The target is a CGGC domain-containing protein from Bacillota.

Target sequence: MKIAIIACENTNGTCSTMGCFKAYNNRNKAFSIYEKDEDLEMMAFATCDACSKNSDENLLKTAKKLQESGVKRIHLAVCIIKKCTANRAHEIKQIFENHNIEVIEGTH

Starting nanobody sequence, numbered sequentially along the chain: QVQLVESGGALVQPGGSLRLSCAASGFTVSNYISRWYRQAPGKEREWVAGMLSGGSDTSYEDSVKGRFTISRDDARNTVYLQMNSLKPEDTAVYYCNVIMTELYWGQGTQVTVSS

Computed backbone of the complex, before any changes:
């Protein structure tokens, strides 16, 4: 299964992204839904200013690219879940679901 | 073909009310997130209100909370914006927007609030 992570653009200097990759590599936290021997491909770790409504066009372009690459599921990083309003999180979810991409809230 | 057509914009006095309509065709509007935006002369387009596909989850920009209400008539495939207690700063072109595989926009309807 091809998957991806979507994270906040403004993680520089305060986040090394290691929490997301450690959870993925260990099949831990939100990645515990995958079996150890499940054939996973991490296709992308994409960042954007997702909580801003100015990011709609960028998120749509990302969703189209991931769909064309065969990505079936994304994980929204914890920084998006904690930073965005509930309404904006639902909008982000709809953008990816409209491209037949399942959305899982959380990484680590 | 996806099409959104706004209507109901008018000249009104401060304190007045208007209801804007956004008639959708080529798709079922209740399956998607609907939003209203506005653009005042010389300013960036700004988000005003949104409604999730379920219809009960609505949200508003702080300056319009309690005055504006987004709603939908599924039988008519139409989204509405009820605007009460209108102020001169509400003067703008109002746009309907739907999130599908792309963003779809209407052509806009002019609202002018002036004495």
């Amino acid at each position: 299964m091809k998957i991806a992570i979507i994270a906040c653009e403004n993680t520089n200097g305060t986040c090394s992204t290691m929490g997301c990759f450690k959870a993925y590599n260990n099949r831990n936290k939100a990645f515990s839904i995958y079996e150890k021997d499940e054939d996973l491909e991490m296709m992308a770790f994409a960042t954007c200013d997702a909580c801003s409504k100015n990011s709609d066009e960028n998120l749509l372009k990302t969703a189209k690219k991931l769909q064309e690459s065969g990505v079936k599921r994304i994980h929204l990083a914890v920084c998006i879940i904690k930073k965005c309003t509930a309404n904006r999180a639902h909008e982000i979810k709809q953008i990816f679901e409209n491209h037949n991409i399942e959305v899982i809230e959380g990484t680590h | 073909q996806v099409q959104l057509v706004e209507s109901g914009g008018a000249l009104v006095q401060p304190g007045g009310s208007l209801r804007l309509s956004c008639a959708a065709s080529g798709f079922t509007v209740s399956n998607y997130i609907s939003r209203w935006y506005r653009q005042a002369p010389g300013k960036e387009r700004e988000w005003v209100a949104g409604m999730l596909s379920g219809g009960s989850d609505t949200s508003y920009e702080d300056s319009v909370k309690g005055r504006f209400t987004i709603s939908r008539d599924d039988a008519r495939n139409t989204v509405y914006l009820q605007m009460n207690s209108l102020k001169p700063e509400d003067t703008a072109v109002y746009y309907c927007n739907v999130i599908m595989t792309e963003l779809y926009w209407g052509q806009g309807t002019q609202v002018t609030v002036s004495s």

All structures and binding effects here are computed predictions, so experiments might show something different.

## Mutant 1

In the starting design, our first reference, binder Leu103 in CDR3 rests against target Asp56 and Leu60. What does Leu103 to Arg mean for binding?

Prediction: Greatly reduced binding. The model cannot place this mutant reliably, and it is dropped. A charged side chain probably suits target Leu60 less well than hydrophobic leucine does.

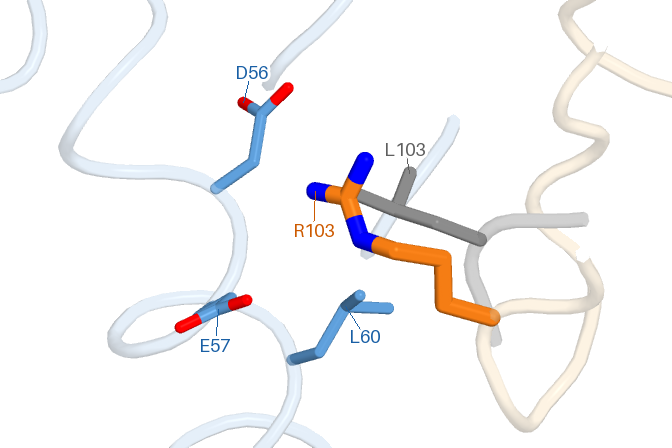
Leu103 to Arg, with the old side chain gray, the new one orange, and target Asp56, Glu57 and Leu60 blue. The close-ups each come from a single predicted structure, whose polar contacts are dashed; some don't hold up in repeat predictions, and the text doesn't count them.

## Mutant 2

Binder Ser53 in CDR2 grazes target Gln94, while binder Leu103 meets target Asp56 and Leu60. Is Ser53 to Ala with Leu103 to Phe affinity-enhancing, affinity-reducing or neutral?

Prediction: Strongly affinity-reducing. No dependable complex emerges, and the reference stands. Phenylalanine may be too bulky here, but the two mutations cannot be judged separately.

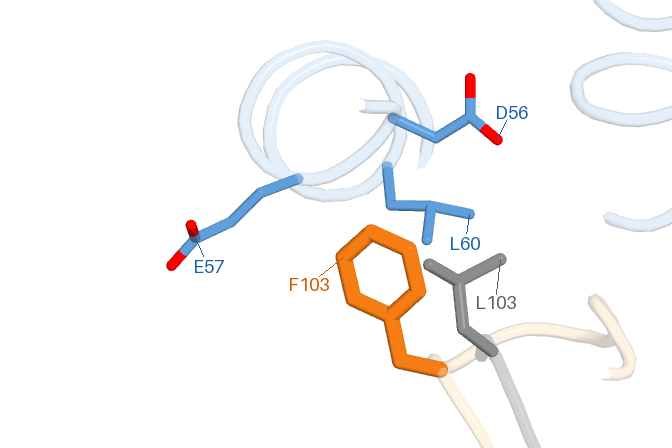
Leu103 to Phe beside target Asp56, Glu57 and Leu60.

## Mutant 3

Binder Glu102 in CDR3 makes only glancing contact with target Leu60. Is Glu102 to Arg likely to reinforce the interaction?

Prediction: No, likely undermined. The bound arrangement is uncertain, and Glu102 stays. Its acidic group may complement the nearby target Lys64, which arginine would repel.

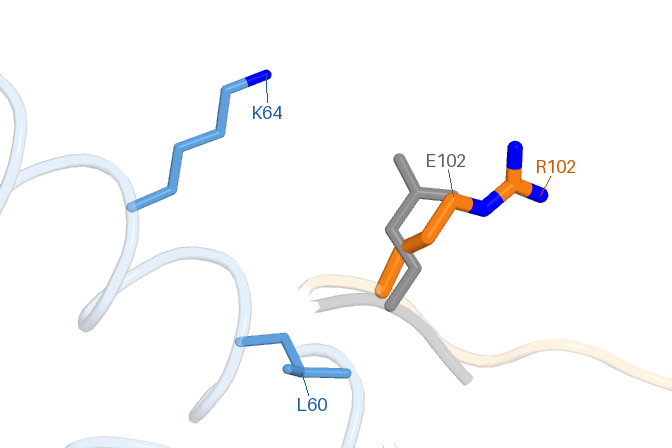
Glu102 to Arg near target Leu60 and Lys64.

## Mutant 4

Binder Arg35 in CDR1 forms salt bridges with target Asp56 and Glu91, close to the like charge of target Arg88. Does Arg35 to His improve binding over the reference?

Prediction: No, binding declines sharply. The mutant has no convincing placement and is set aside. Histidine, shorter and mostly uncharged, probably cannot maintain the salt bridges.

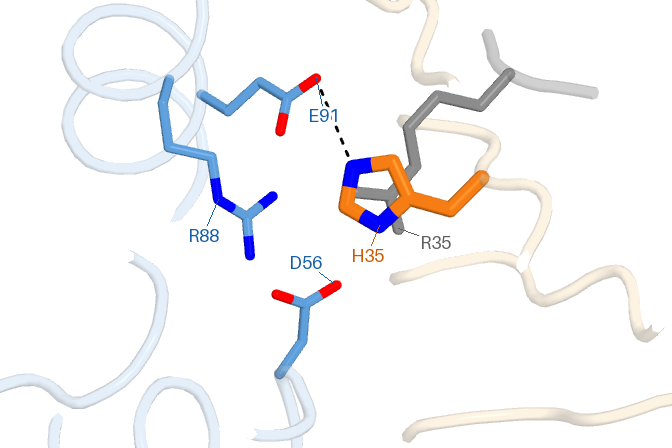
Arg35 to His among target Asp56, Arg88 and Glu91.

## Mutant 5

Binder Ser59 in CDR2 lies against target Asn87 and hydrogen-bonds to it. How does Ser59 to Ala affect target engagement?

Prediction: Probably little change in engagement. Alanine keeps the contact without the hydrogen bond, suggesting that this bond is dispensable here. Binder Ile99 trades target Glu91 for Ile95 and loses a backbone hydrogen bond to target Asn98. The reference keeps Ser59.

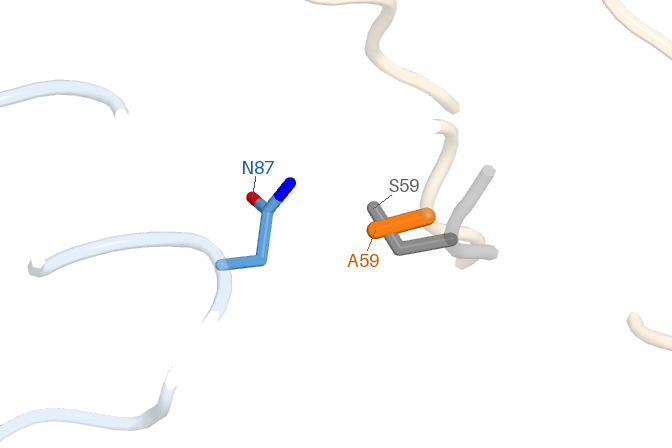
Ser59 to Ala next to target Asn87.

## Mutant 6

Binder Ser53 skims target Gln94, and binder Thr101 in CDR3 leans on target Asn98. What is the binding consequence of Ser53 to Gly with Thr101 to Phe?

Prediction: Enhanced binding, making this the new reference. Gly53 forms a backbone hydrogen bond to target Gln94, and Phe101 settles against target His99. Binder Leu52 gains contact with target Glu91, while binder Ile33 loses target Gln94. Binder Ile99 gives up target Glu91 and its backbone bond to target Asn98 for target Leu60 and Ile95.

Glycine may let CDR2 approach more closely while the ring extends CDR3 packing, but neither mutation can take sole credit.

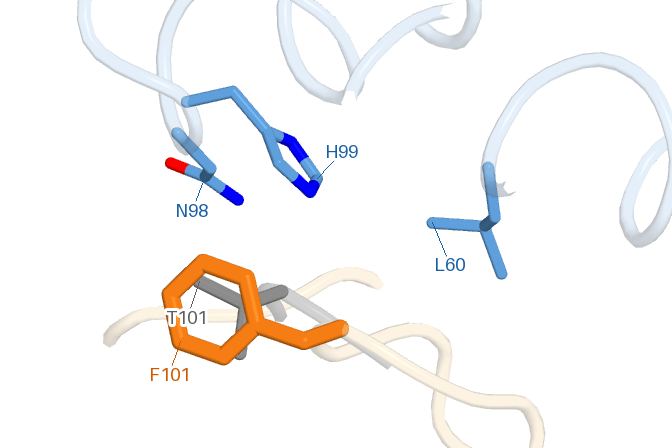
Thr101 to Phe with target Leu60, Asn98 and His99.

## Mutant 7

Binder Ile33 in CDR1 contacts target Glu91, and binder Leu103 covers target Asp56, Glu57 and Leu60. How would you classify Ile33 to Asn with Leu103 to Lys?

Prediction: Strongly affinity-reducing. The model finds no reliable fit, and neither mutation is kept. Both replace hydrophobic side chains with polar ones, probably costing packing despite the acidic neighbours.

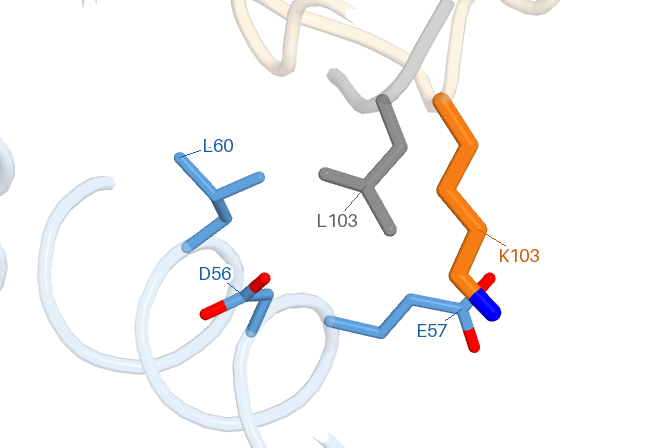
Leu103 to Lys, laid onto the earlier design's pose, with target Asp56, Glu57 and Leu60.

## Mutant 8

Binder Asp57 in CDR2 only just reaches target His90. Is Asp57 to Glu likely to reinforce the interaction?

Prediction: Yes, likely reinforced, and this becomes the reference. Binder Glu57 lies against target His90 and hydrogen-bonds to both it and target Asn87. The extra methylene presumably brings the same charge within reach of these partners. Elsewhere, binder Phe101 gains a backbone hydrogen bond to target Lys64, and binder Arg35 nears the like charge of target Lys53.

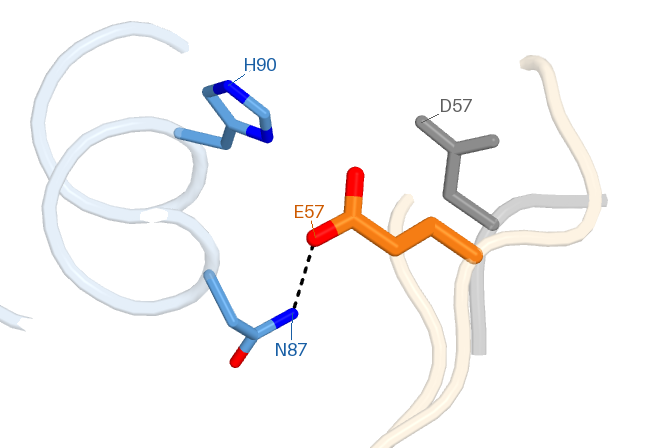
Asp57 to Glu beside target Asn87 and His90.

## Mutant 9

Binder Gly53 has a backbone hydrogen bond to target Gln94, and binder Ser59 touches and hydrogen-bonds to target Asn87. Does Gly53 to Trp with Ser59 to Leu improve on the reference?

Prediction: No, binding declines steeply. No trustworthy complex results, and the pair is discarded. Added bulk may crowd CDR2, though this mutant cannot show which position matters more.

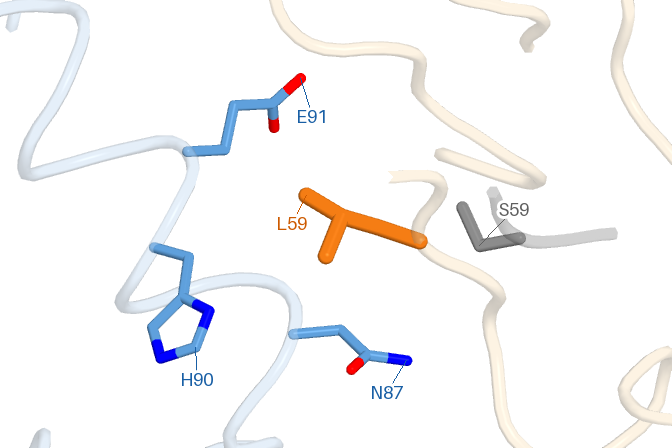
Ser59 to Leu near target Asn87, His90 and Glu91.

## Mutant 10

Binder Leu52 in CDR2 nestles among target His90, Glu91 and Gln94. Binder Phe101 meets target His99 and has a backbone hydrogen bond to target Lys64. What does Leu52 to Ala with Phe101 to Ala do to engagement?

Prediction: Probably much weaker engagement. The binder's position becomes uncertain, and the reference holds. Trimming both side chains likely removes packing from two loops at once, in unknown shares.

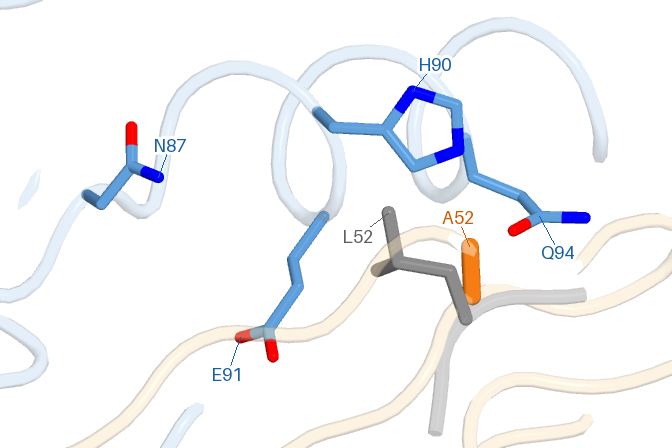
Leu52 to Ala with target Asn87, His90, Glu91 and Gln94.

## Mutant 11

Binder Ser59 touches and hydrogen-bonds to target Asn87. What does Ser59 to Tyr mean for binding?

Prediction: Essentially unaltered binding. Tyrosine contacts target Asn87 and Glu91, hydrogen-bonding to the latter, and binder Ile33 regains target Gln94. However, binder Glu57 loses its bond to target Asn87, and binder Tyr32 and Leu52 lose target Asn98 and Gln94, respectively. Gains and losses plausibly cancel, and Ser59 stays.

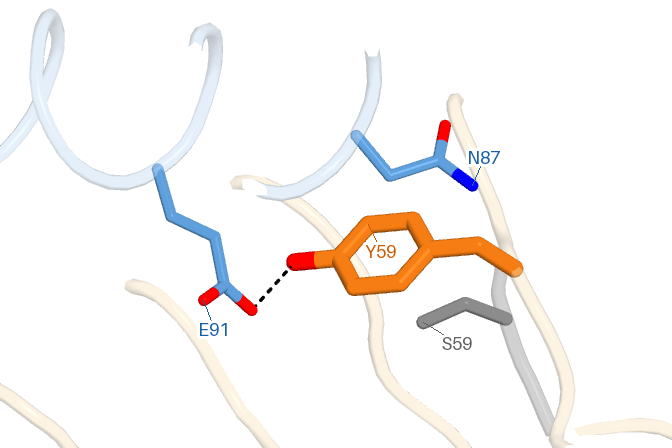
Ser59 to Tyr beside target Asn87 and Glu91.

## Mutant 12

Binder Ser59 shares its hydrogen-bond partner, target Asn87, with binder Glu57. Is Ser59 to Leu alone affinity-enhancing, affinity-reducing or neutral?

Prediction: Affinity-reducing, so it is not kept. Leucine still touches target Asn87 and binder Ile33 regains target Gln94, but both hydrogen bonds to Asn87 disappear. Unlike tyrosine, leucine offers no replacement bond, which may explain the cost. The larger predicted drop in mutant 9 suggests that Trp53 does additional harm.

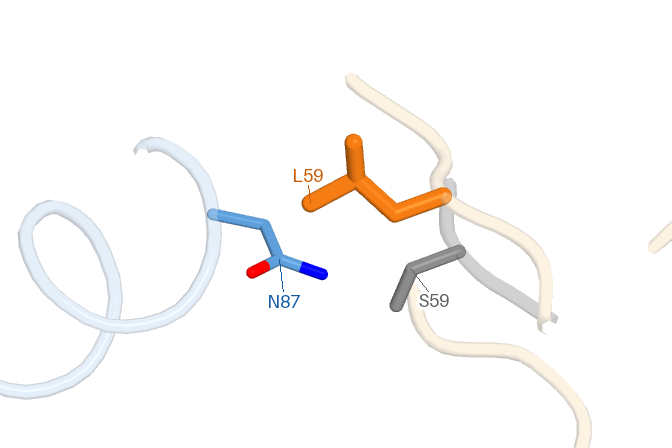
Ser59 to Leu next to target Asn87.

## Mutant 13

Binder Arg35 now has a salt bridge only to target Asp56 and sits near the positive target Lys53 and Arg88. Is Arg35 to Lys likely to reinforce the interaction?

Prediction: Yes, likely reinforced, giving a new reference. Lys35 bridges both target Asp56 and Glu91 and is clear of target Lys53, although target Arg88 remains close. Its compact charged tip probably fits this patch of mixed charges better than arginine's broad one.

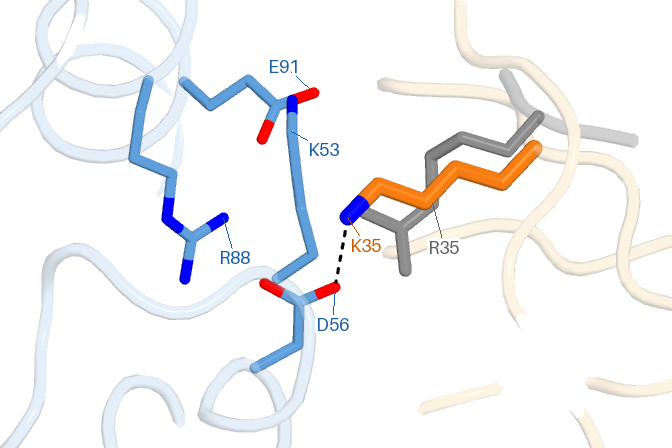
Arg35 to Lys among target Lys53, Asp56, Arg88 and Glu91.

## Mutant 14

Binder Glu102 merely brushes target Leu60. How does Glu102 to Trp affect engagement?

Prediction: Probably far weaker engagement. The model settles on no reliable complex, and Glu102 is retained. Its sparse contacts do not explain this, but both arginine and tryptophan add bulk and remove a negative charge, either of which may matter.

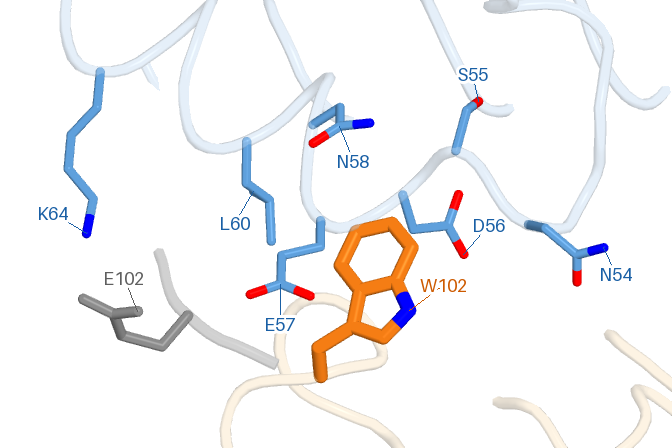
Glu102 to Trp, laid onto the earlier design's pose, near target Asp56, Glu57, Leu60 and Lys64.

## Mutant 15

Binder Ser59 still rests on target Asn87 and hydrogen-bonds to it. Does Ser59 to Lys improve binding over the reference?

Prediction: No, binding declines, and serine stays. Lysine hydrogen-bonds to the backbone of target Asn87 and forms a salt bridge with target Glu91, while binder Glu44 pairs with target Lys53. Binder Glu57 loses its bond to target Asn87, but that also happens with tyrosine, so the contacts do not fully explain the decline.

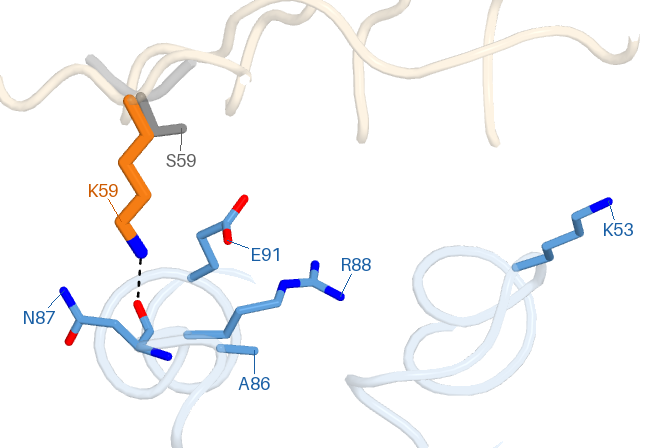
Ser59 to Lys with target Lys53, Ala86, Asn87, Arg88 and Glu91.

## Mutant 16

Binder Phe101 sits against target His99. What is the binding consequence of Phe101 to Tyr?

Prediction: Essentially unaltered binding. Tyrosine keeps target His99, contacts target Lys64 with a backbone hydrogen bond as well, and hydrogen-bonds to target Gln67. These bonds may simply replace ones made with water. The reference keeps Phe101.

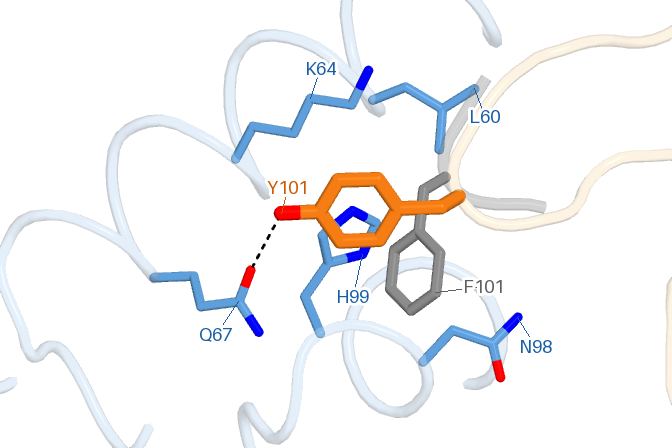
Phe101 to Tyr near target Leu60, Lys64, Gln67, Asn98 and His99.

## Mutant 17

Binder Ile99 in CDR3 tucks against target Asp56, Leu60 and Ile95. How would you classify Ile99 to Glu?

Prediction: Strongly affinity-reducing. No credible bound arrangement appears, and Ile99 remains. Glutamate would probably bury a charge against hydrophobic side chains while repelling target Asp56.

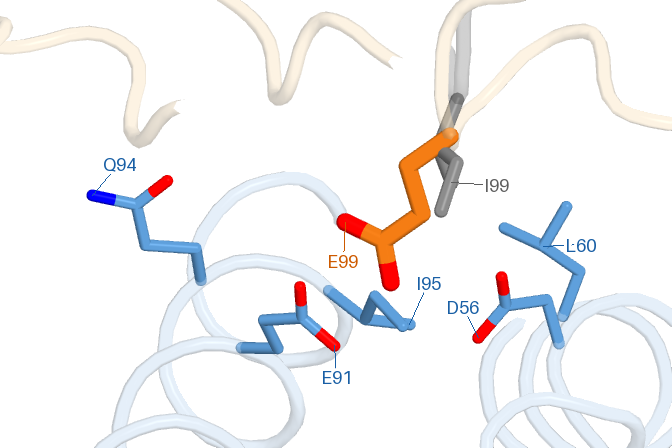
Ile99 to Glu, laid onto the earlier design's pose, with target Asp56, Leu60, Glu91, Gln94 and Ile95.

## Mutant 18

Binder Asn31 in CDR1 has only marginal contact with target Asn98. Is Asn31 to Arg likely to reinforce the interaction?

Prediction: No, likely left as is. Arginine's contact is equally slight, suggesting a position too peripheral to contribute much. Asn31 stays.

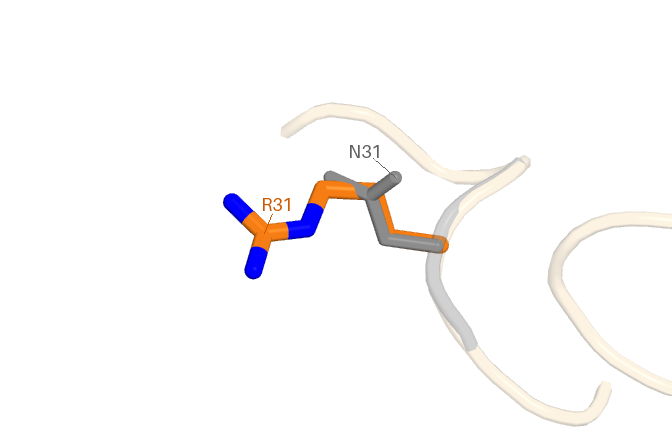
Asn31 to Arg, with no target residue close enough to be drawn.

## Mutant 19

Binder Lys35 bridges target Asp56 and Glu91 near target Arg88, and binder Leu52 contacts target His90, Glu91 and Gln94. Does Lys35 to Arg with Leu52 to Ile improve on the reference?

Prediction: No, binding declines sharply, and neither mutation is kept. Arg35 preserves both salt bridges, but Ile52 reaches only target His90. Binder Glu57 loses its bond to target Asn87 and its packing against target His90, and binder Ile99 loses target Asp56. Undoing the change from mutant 13 probably contributes, and isoleucine's branching near the backbone may unsettle CDR2.

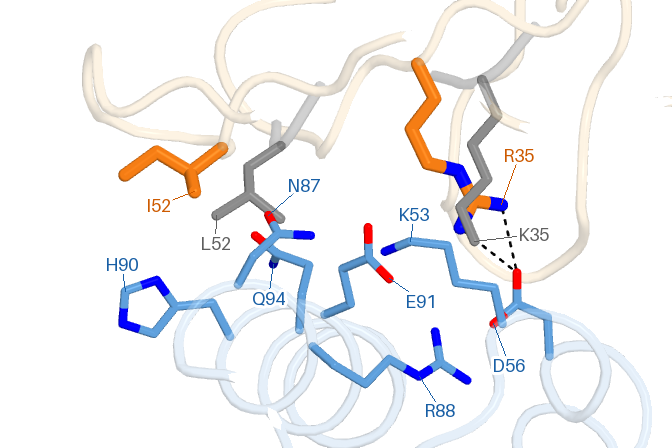
Lys35 to Arg and Leu52 to Ile with target Lys53, Asp56, Asn87, Arg88, His90, Glu91 and Gln94.

## The final design

The best design overall is mutant 13, carrying Arg35 to Lys, Ser53 to Gly, Asp57 to Glu and Thr101 to Phe. It is predicted to bind far better than the start, with moderate confidence in the modelled interface.

Final sequence: QVQLVESGGALVQPGGSLRLSCAASGFTVSNYISKWYRQAPGKEREWVAGMLGGGSETSYEDSVKGRFTISRDDARNTVYLQMNSLKPEDTAVYYCNVIMFELYWGQGTQVTVSS

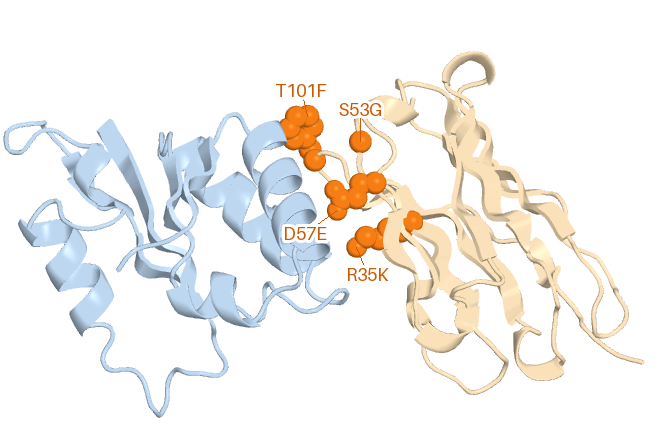
The final complex, with the target pale blue, the binder pale orange and the side chains that differ from the start as orange spheres.

## What the predictions favor

In CDR1, the predictions favor a positive charge at binder position 35, preferably lysine, between target Asp56 and Glu91. Binder Tyr32 and Ile33 add packing against target Asn98, Glu91 and Gln94, and framework Trp47 covers target Lys53.

In CDR2, they favor Leu52 against the target helix bearing His90, Glu91 and Gln94, a tiny residue at 53, and a glutamate at 57 that reaches target Asn87 and His90. Binder position 59 tolerates serine, alanine or tyrosine in the settings tried, but fares worse with leucine or lysine.

In CDR3, they favor aliphatic Ile99 and Leu103 around target Leu60, and an aromatic ring at 101 against target His99. Support for Leu52, Gly53 and having a ring at 101 comes from paired mutations, so it is less certain.

The predictions argue against charges at binder positions 99 and 103, histidine at 35, bulk at 53, and large replacements for Glu102, however slight its contact looks.